# Substitutions at the interface of a nanobody and a DUF4258 protein

The target was a DUF4258 domain-containing protein from Eubacteriales.

Target sequence: MENDILQEITRITRENGFRLTGHARDQMTARKLNTSLVKDILLNPRRLIRVDCRENDTYYKIQGGRFNRKLAVVIKDKVIVVTVM

Starting nanobody, numbered sequentially along the chain: QVQLQESGGGLVQAGGSLRLSCAASGRTSSVAVYGWFRQAPGKEREFVAAVFVSLGNTYYADSVKGRFTISRDNAKNTVFLQMNSLKPEDTAVYYCAGASSVERYRRPEEYDYWGKGTQVTVSS

Co-folded model of the target and the binder:
């Protein structure tokens, strides 16, 4: 996948911020992960794994950061983290 | 269900231009990416260009970069391929395609919806 989608996700994160859904927070608690890990992935993405469109929402599965973990995000005015893997 | 219908193909002299249109109908809100592919006689269907719906990013095959432009209407139901500086090697049937989920947008196998194709013939 082309890296400019990743660059756009990073730009939106820097300009407008991100938030976590309740589901994403629960996953983070279960895995003992903090918000700095999520921010690291959003600002330092390495791979766009897939793009899924479901019922008007487009989901981006990305991988990156120092620990090479994966997120699923939806882009609105800000980046919405829906899954932490 | 998404239906795709191409138009705008035809015969054009080398160096000329054509604009292809792809009208999308049905559950278009489920489409993540639209693509243009082409197939010349005796060859496999090859990637030409793609546009991602949500963020609008566009991508091109190396052979068409700088000559072709993919775009979408702001009304969201039409995808275009502007083809400039056409060469005889661009002669092919051009297909519009759409996918709800994609890992490799350049691979035709990942696309769920296909138009019937429109012939483009570039004479020397």
């Amino acid at each position: 996948m082309e890296n400019d989608i990743l660059q756009e996700i990073t730009r939106i994160t820097r300009e407008n911020g991100f938030r976590l859904t309740g589901h994403a927070r629960d996953q983070m608690t279960a895995r003992k992960l903090n918000t700095s890990l999520v921010k690291d992935i959003l600002l330092n993405p390495r791979r766009l794994i897939r793009v899924d469109c479901r019922e008007n929402d487009t989901y981006y599965k990305i991988q990156g950061g120092r620990f090479n973990r994966k997120l699923a995000v939806v882009i609105k005015d800000k980046v919405i983290v829906v899954t932490v893997m | 269900q998404v239906q795709l219908q191409e138009s705008g193909g035809g015969l054009v002299q080398a160096g000329g231009s054509l604009r292809l249109s792809c009208a999308a109908s049905g559950r278009t809100s489920s489409v993540a990416v639209y693509g243009w592919f082409r197939q010349a006689p005796g060859k496999e269907r090859e990637f030409v260009a793609a546009v991602f719906v949500s963020l609008g990013n566009t991508y091109y095959a190396d052979s068409v970069k700088g000559r072709f432009t993919i775009s979408r209407d702001n009304a969201k139901n039409t995808v275009f391929l502007q083809m400039n500086s056409l060469k005889p090697e661009d002669t092919a049937v051009y297909y519009c395609a759409g996918a709800s989920s994609v890992e490799r947008y350049r691979r035709p196998e990942e696309y769920d919806y296909w138009g019937k194709g429109t012939q483009v013939t570039v004479s020397s």

All structures, and all judgments of whether binding rose, fell or held, were computed rather than measured.

## CDR2 and CDR3 at the target's N-terminus and strand 49–53

The F52Y/E103R mutant was a better predicted binder than the starting design and became the template. Binder Tyr52 kept the packing of Phe52 against target Ile5 and Val51, and added contact and a hydrogen bond with target Glu2. Binder Arg103 still lay against target Arg50, but a like-charge pairing replaced the salt bridge of Glu103, and binder Tyr105 lost contact with target Met1. The new hydrogen bond may have outweighed these costs, although neither substitution was tested alone.

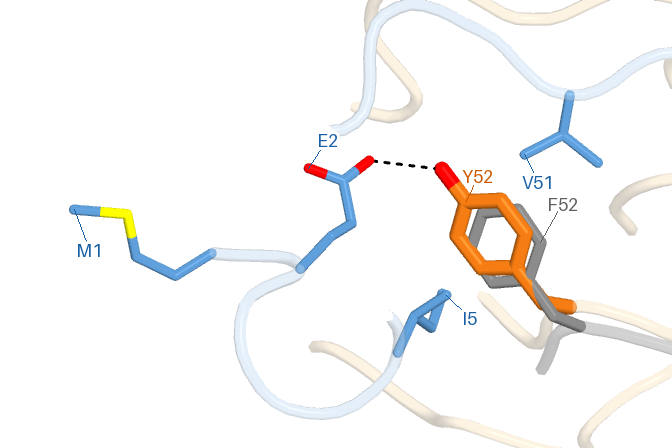
F52Y is shown with target Met1, Glu2, Ile5 and Val51 (old side chain gray, new side chain orange, target residues blue). These views use one predicted model apiece and draw its polar contacts as dashes; the description keeps to bonds found in a majority of the models.

Y59I/Y105L left predicted affinity about the same, and the template was kept. Binder Tyr59 had rested on target Glu2, Asp4 and Ile5 and hydrogen-bonded to Asp4, whereas Ile59 only grazed Glu2. Binder Leu105 did not sustain the tyrosine's contact with target Glu2. Gains elsewhere may have compensated: binder Leu55 reached target Ile5, and binder Asn57 bonded to the backbone of target Asp4.

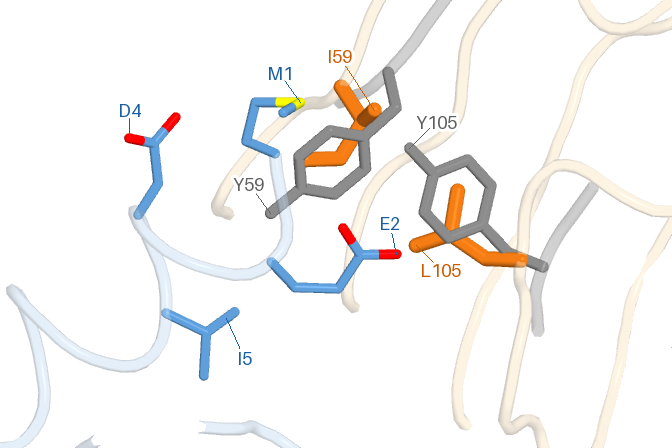
Y59I/Y105L is shown with target Met1, Glu2, Asp4 and Ile5.

S29D/S101L was expected to reduce affinity sharply, and no reliable complex was modelled. In the template, binder Ser29 hydrogen-bonded to target Asn56, and binder Ser101 to target Asp52. Leucine cannot replace a hydroxyl's hydrogen bond, and aspartate adds charge at a previously neutral contact, so either could have been responsible.

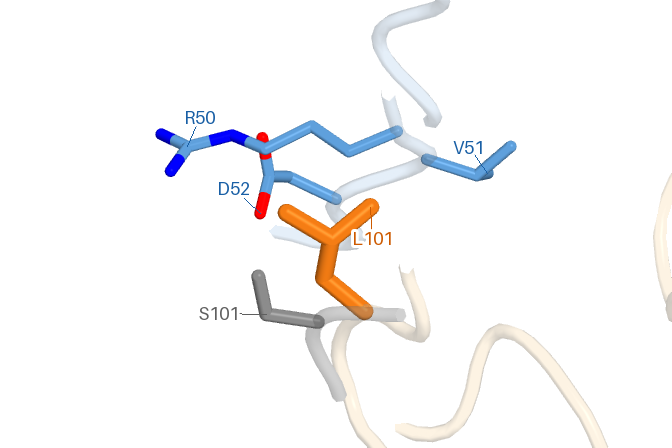
S101L is overlaid on the template's pose beside target Arg50, Val51 and Asp52.

The V31T/R103Y mutant was a far poorer predicted binder and could not be placed with confidence. Binder Val31 had only brushed target Cys53, while binder Arg103 had lain along target Arg50. Tyrosine removed the like-charge pairing, which might have seemed helpful, so the contacts did not explain the loss.

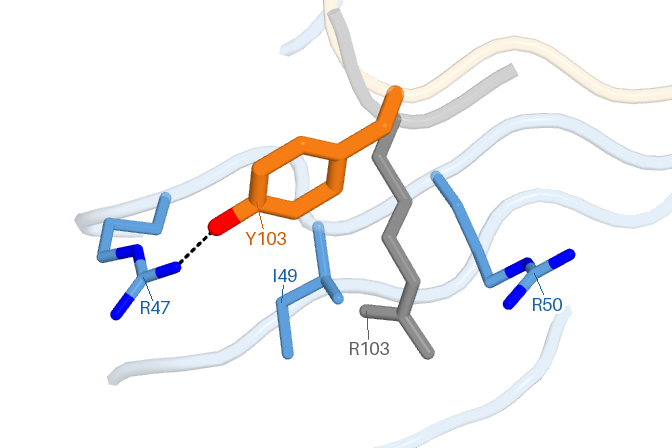
R103Y is shown with target Arg47, Ile49 and Arg50.

## The N-terminal helix and the neighboring strands

With L55P/Y59F, expected affinity fell steeply and the binding mode became uncertain. Binder Leu55 had packed against target Glu8, Tyr60 and Ile75. Proline offers less reach and restricts the backbone, which could have distorted CDR2, while phenylalanine lacks the hydroxyl that linked binder Tyr59 to target Asp4.

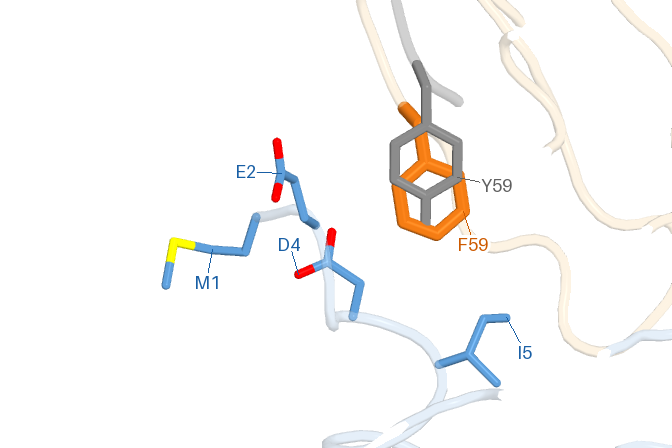
Y59F is shown with target Met1, Glu2, Asp4 and Ile5.

Y59F/V102I gave a poorer predicted binder than the template. Binder Phe59 touched target Met1 and Ile5 but lost the contacts with Glu2 and Asp4, including the hydrogen bond. Binder Ile102 preserved the valine's backbone bond to target Val51. Elsewhere, binder Tyr105 gained contact with target Met1, and binder Ser29 lost its bond to target Asn56. Because the Ile59 mutant had tolerated losing the hydroxyl, that loss alone was an incomplete explanation.

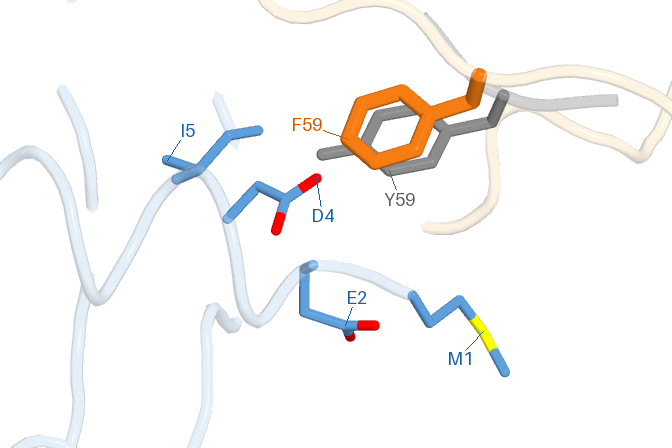
Y59F appears alongside target Met1, Glu2, Asp4 and Ile5.

The single substitution A32M was expected to reduce affinity greatly. The methyl group of binder Ala32 had sat against target Cys53, and with methionine no dependable pose emerged. The long side chain probably fitted poorly where CDR1 met the target strand.

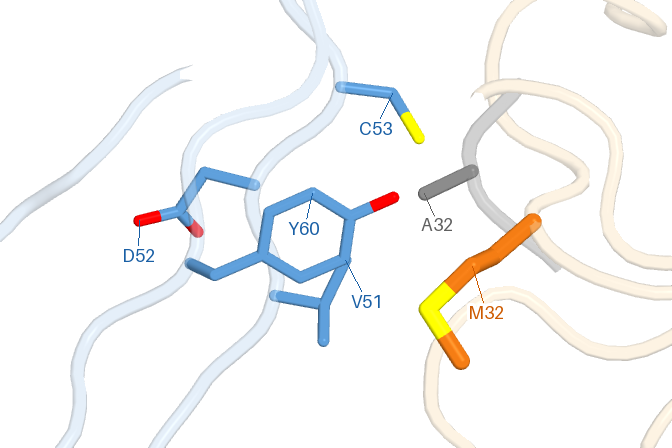
A32M is shown with target Val51, Asp52, Cys53 and Tyr60.

N57M/S100Y made little difference to predicted binding and was not adopted. Binder Asn57 had hydrogen-bonded to target Asp4 and touched Ile5; Met57 instead lay across target Asp4, Ile5 and Glu8, apparently trading a polar bond for broader packing. Binder Tyr100 retained the serine's main-chain hydrogen bond with target Cys53, an interaction that needs no particular side chain.

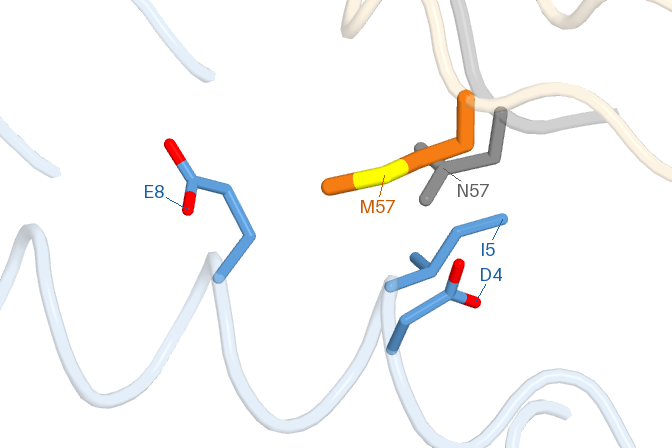
N57M is shown with target Asp4, Ile5 and Glu8.

The Y52L/R103Y mutant was a much poorer predicted binder, with no trustworthy pose. Leucine removed the ring and hydroxyl with which binder Tyr52 had engaged target Glu2, Ile5 and Val51. However, tyrosine in place of binder Arg103, beside target Arg50, had already accompanied a large loss, so the effect could not be assigned to position 52.

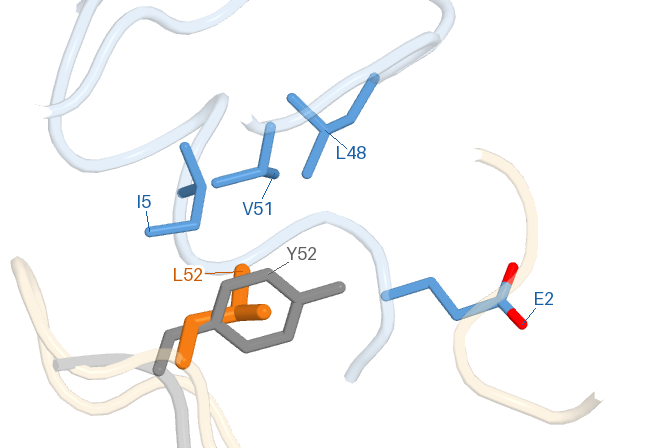
Y52L is shown with target Glu2, Ile5, Leu48 and Val51.

For A32L/Y59D, a large reduction in affinity was expected, and the complex was not modelled confidently. Leucine may have crowded the site where binder Ala32 met target Cys53. Aspartate at binder position 59 removed the aromatic ring and would have brought negative charge toward target Glu2 and Asp4, a plausible source of repulsion.

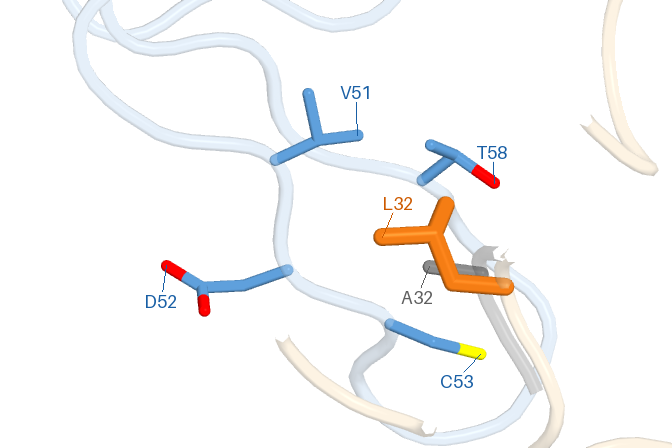
A32L is shown with target Val51, Asp52, Cys53 and Thr58.

## CDR3 and CDR1 along target residues 49–53

N57S/R103H was expected to reduce affinity. Binder Ser57 still touched target Ile5 but lacked the asparagine's bond to Asp4. Binder His103 gave up the arginine's contact with target Arg50, instead packing against target Ile49 and bonding to its backbone. Target Ile5 gained contact with binder Leu55 and lost it with binder Tyr59. Since the Met57 mutant had tolerated losing the same bond, serine's lesser packing or the shift at position 103 may have mattered more.

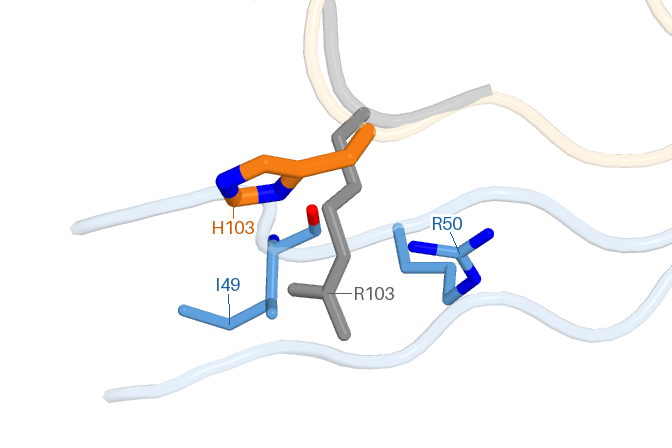
R103H is shown with target Ile49 and Arg50.

S100M/S101Y produced a far poorer predicted binder whose placement was unresolved. Binder Ser100 had bonded to target Cys53 through its backbone, and that position had already accepted tyrosine. The likelier cause was therefore at binder position 101, where a bulky ring replaced the small serine bonded to target Asp52.

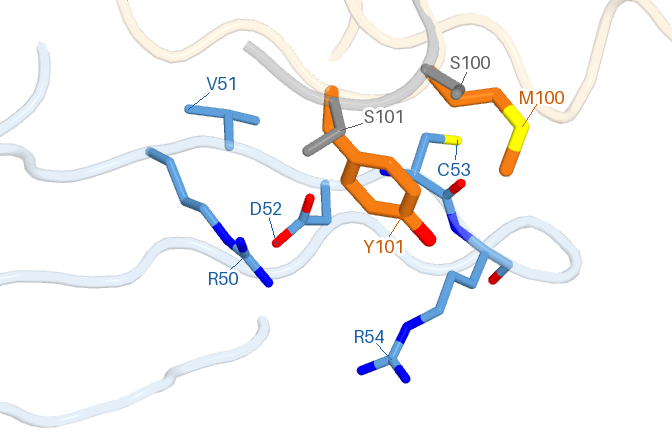
S100M/S101Y is overlaid on the template's pose beside target Arg50, Val51, Asp52, Cys53 and Arg54.

S30R/A32I was expected to enhance affinity, and both substitutions entered the template. Binder Arg30 packed against target Cys53, which Ser30 had scarcely reached. Binder Ile32 extended the alanine's contact with target Cys53 to Val51 and Thr58. Given the methionine and leucine results, shape seemed more important than size: isoleucine branches close to the backbone and may have suited a shallow site. The contribution of Arg30 was not separated.

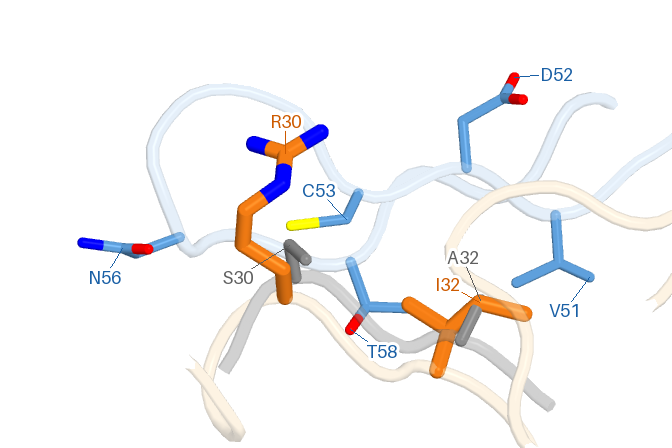
S30R/A32I is shown with target Val51, Asp52, Cys53, Asn56 and Thr58.

Against this template, S101Y/R103K was a much poorer predicted binder and yielded no reliable complex. Binder Ser101 had hydrogen-bonded to target Arg50 and Asp52, and binder Arg103 had rested on Arg50. Lysine conserved the charge, which again suggested the replacement of Ser101 as the main cause without isolating it.

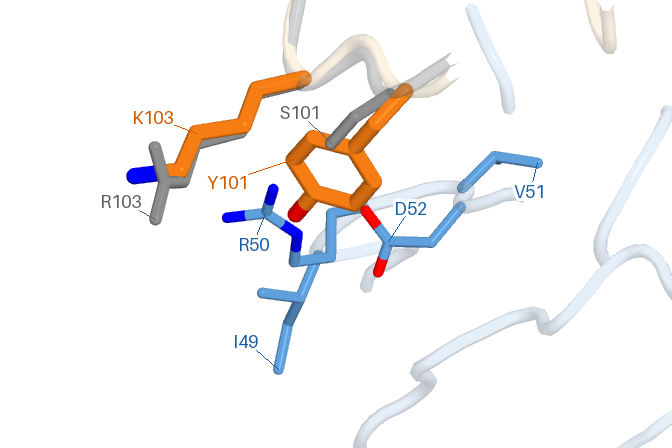
S101Y/R103K is overlaid on the template's pose beside target Ile49, Arg50, Val51 and Asp52.

Predicted affinity dropped greatly with I32W/N57Y, and the pose was uncertain. Tryptophan was probably too large for the space that binder Ile32 occupied among target Val51, Cys53 and Thr58. Tyrosine may also have disturbed the site where binder Asn57 bonded to target Asp4 and touched Ile5.

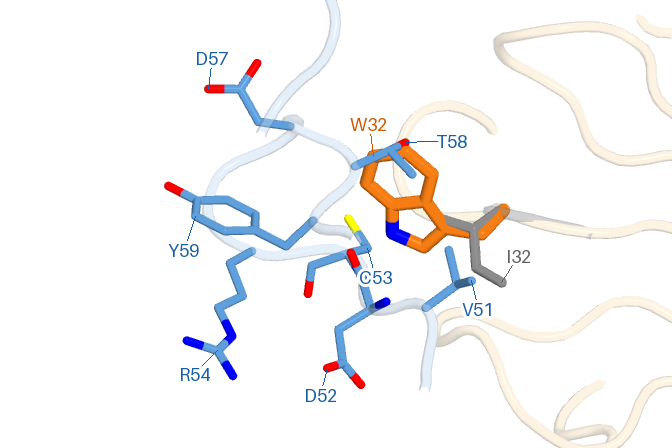
I32W is overlaid on the template's pose beside target Val51, Asp52, Cys53, Arg54, Asp57, Thr58 and Tyr59.

## CDR2 between target Tyr60 and the helix

S54D alone gave a better predicted binder and was carried forward. Binder Asp54 kept the serine's contact with target Thr58 and added packing and a hydrogen bond with target Tyr60. Aspartate reaches farther than serine, and its carboxylate is a good acceptor for a tyrosine hydroxyl, which plausibly accounted for the gain.

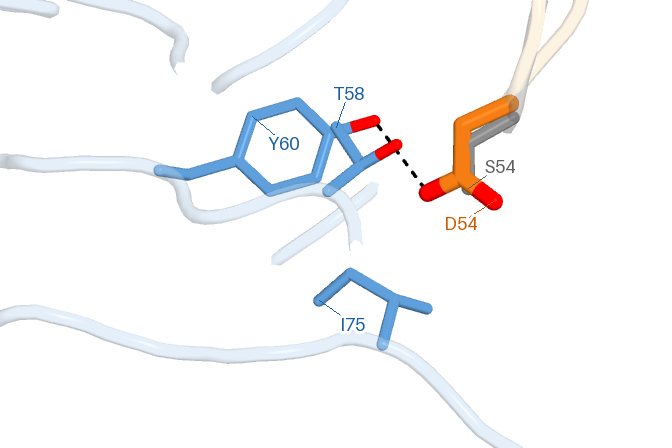
S54D is shown with target Thr58, Tyr60 and Ile75.

The N57T mutant was a comparable predicted binder, so the template stood. Binder Thr57 kept the packing against target Asp4 and Ile5, but neither it nor binder Tyr59 retained a hydrogen bond to Asp4. Those bonds apparently added little while the helix remained covered.

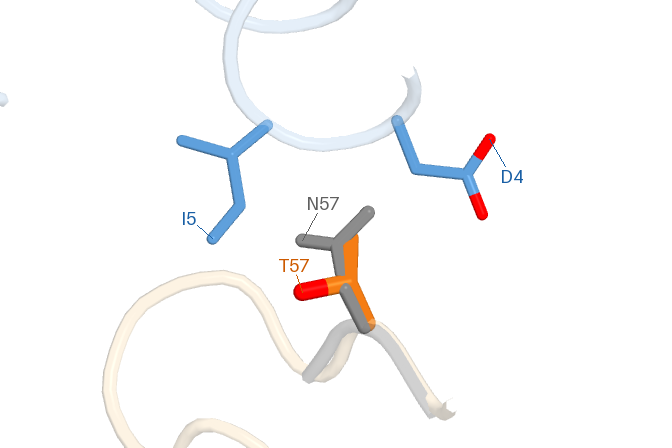
N57T is shown with target Asp4 and Ile5.

Y52I/S101I was expected to reduce affinity severely, leaving no credible pose. In this template, binder Tyr52 lay against target Ile5 and Val51, without its earlier bond to Glu2, and binder Ser101 bonded to target Arg50 and Asp52. Isoleucine supplies neither a flat ring nor a hydroxyl, so both substitutions may have contributed.

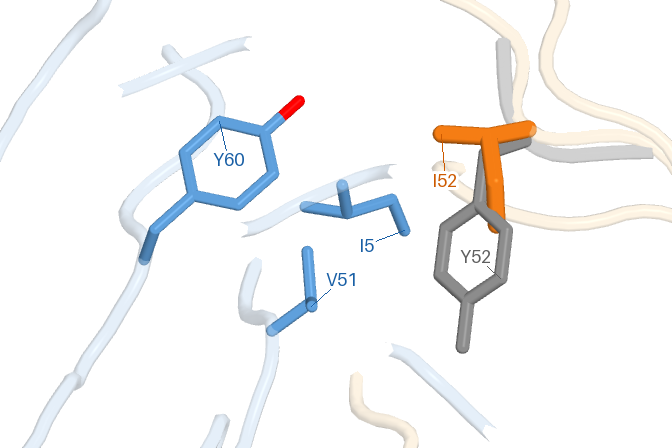
Y52I is overlaid on the template's pose beside target Ile5, Val51 and Tyr60.

## The interface as a whole

The best design, F52Y/E103R/S30R/A32I/S54D, was a far better predicted binder than the starting nanobody, and its interface was modelled with confidence.

Final sequence: QVQLQESGGGLVQAGGSLRLSCAASGRTSRVIVYGWFRQAPGKEREFVAAVYVDLGNTYYADSVKGRFTISRDNAKNTVFLQMNSLKPEDTAVYYCAGASSVRRYRRPEEYDYWGKGTQVTVSS

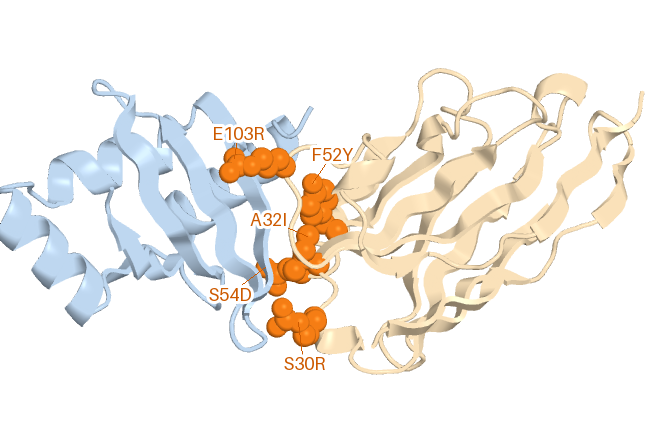
The final complex is shown with the target pale blue, the binder pale orange and side chains that differ from the start as orange spheres.

Along the target's strand, the predictions favored backbone pairing of binder positions 100 and 102 with target Cys53 and Val51, with a small, polar serine between them for target Arg50 and Asp52. In CDR1, they favored the combination of Arg30 and β-branched Ile32 around target Cys53, while binder Ser29 kept its bond to target Asn56. Binder Arg103 was accommodated beside target Arg50, though no benefit of its own was established.

In CDR2, the predictions favored an aromatic residue at 52 over target Ile5 and Val51, and an aspartate acceptor at 54 for target Tyr60, the only gain traced to a single substitution. Binder Leu55, Asn57 and Tyr59 covered the target's helix, where packing appeared more important than any one hydrogen bond.

The clearest substitution to avoid was methionine at binder position 32. On the evidence of paired substitutions only, the predictions also disfavored leucine or tryptophan at 32, bulky residues at 101, aliphatic residues at 52, proline at 55, aspartate at 29 or 59, and tyrosine at 103.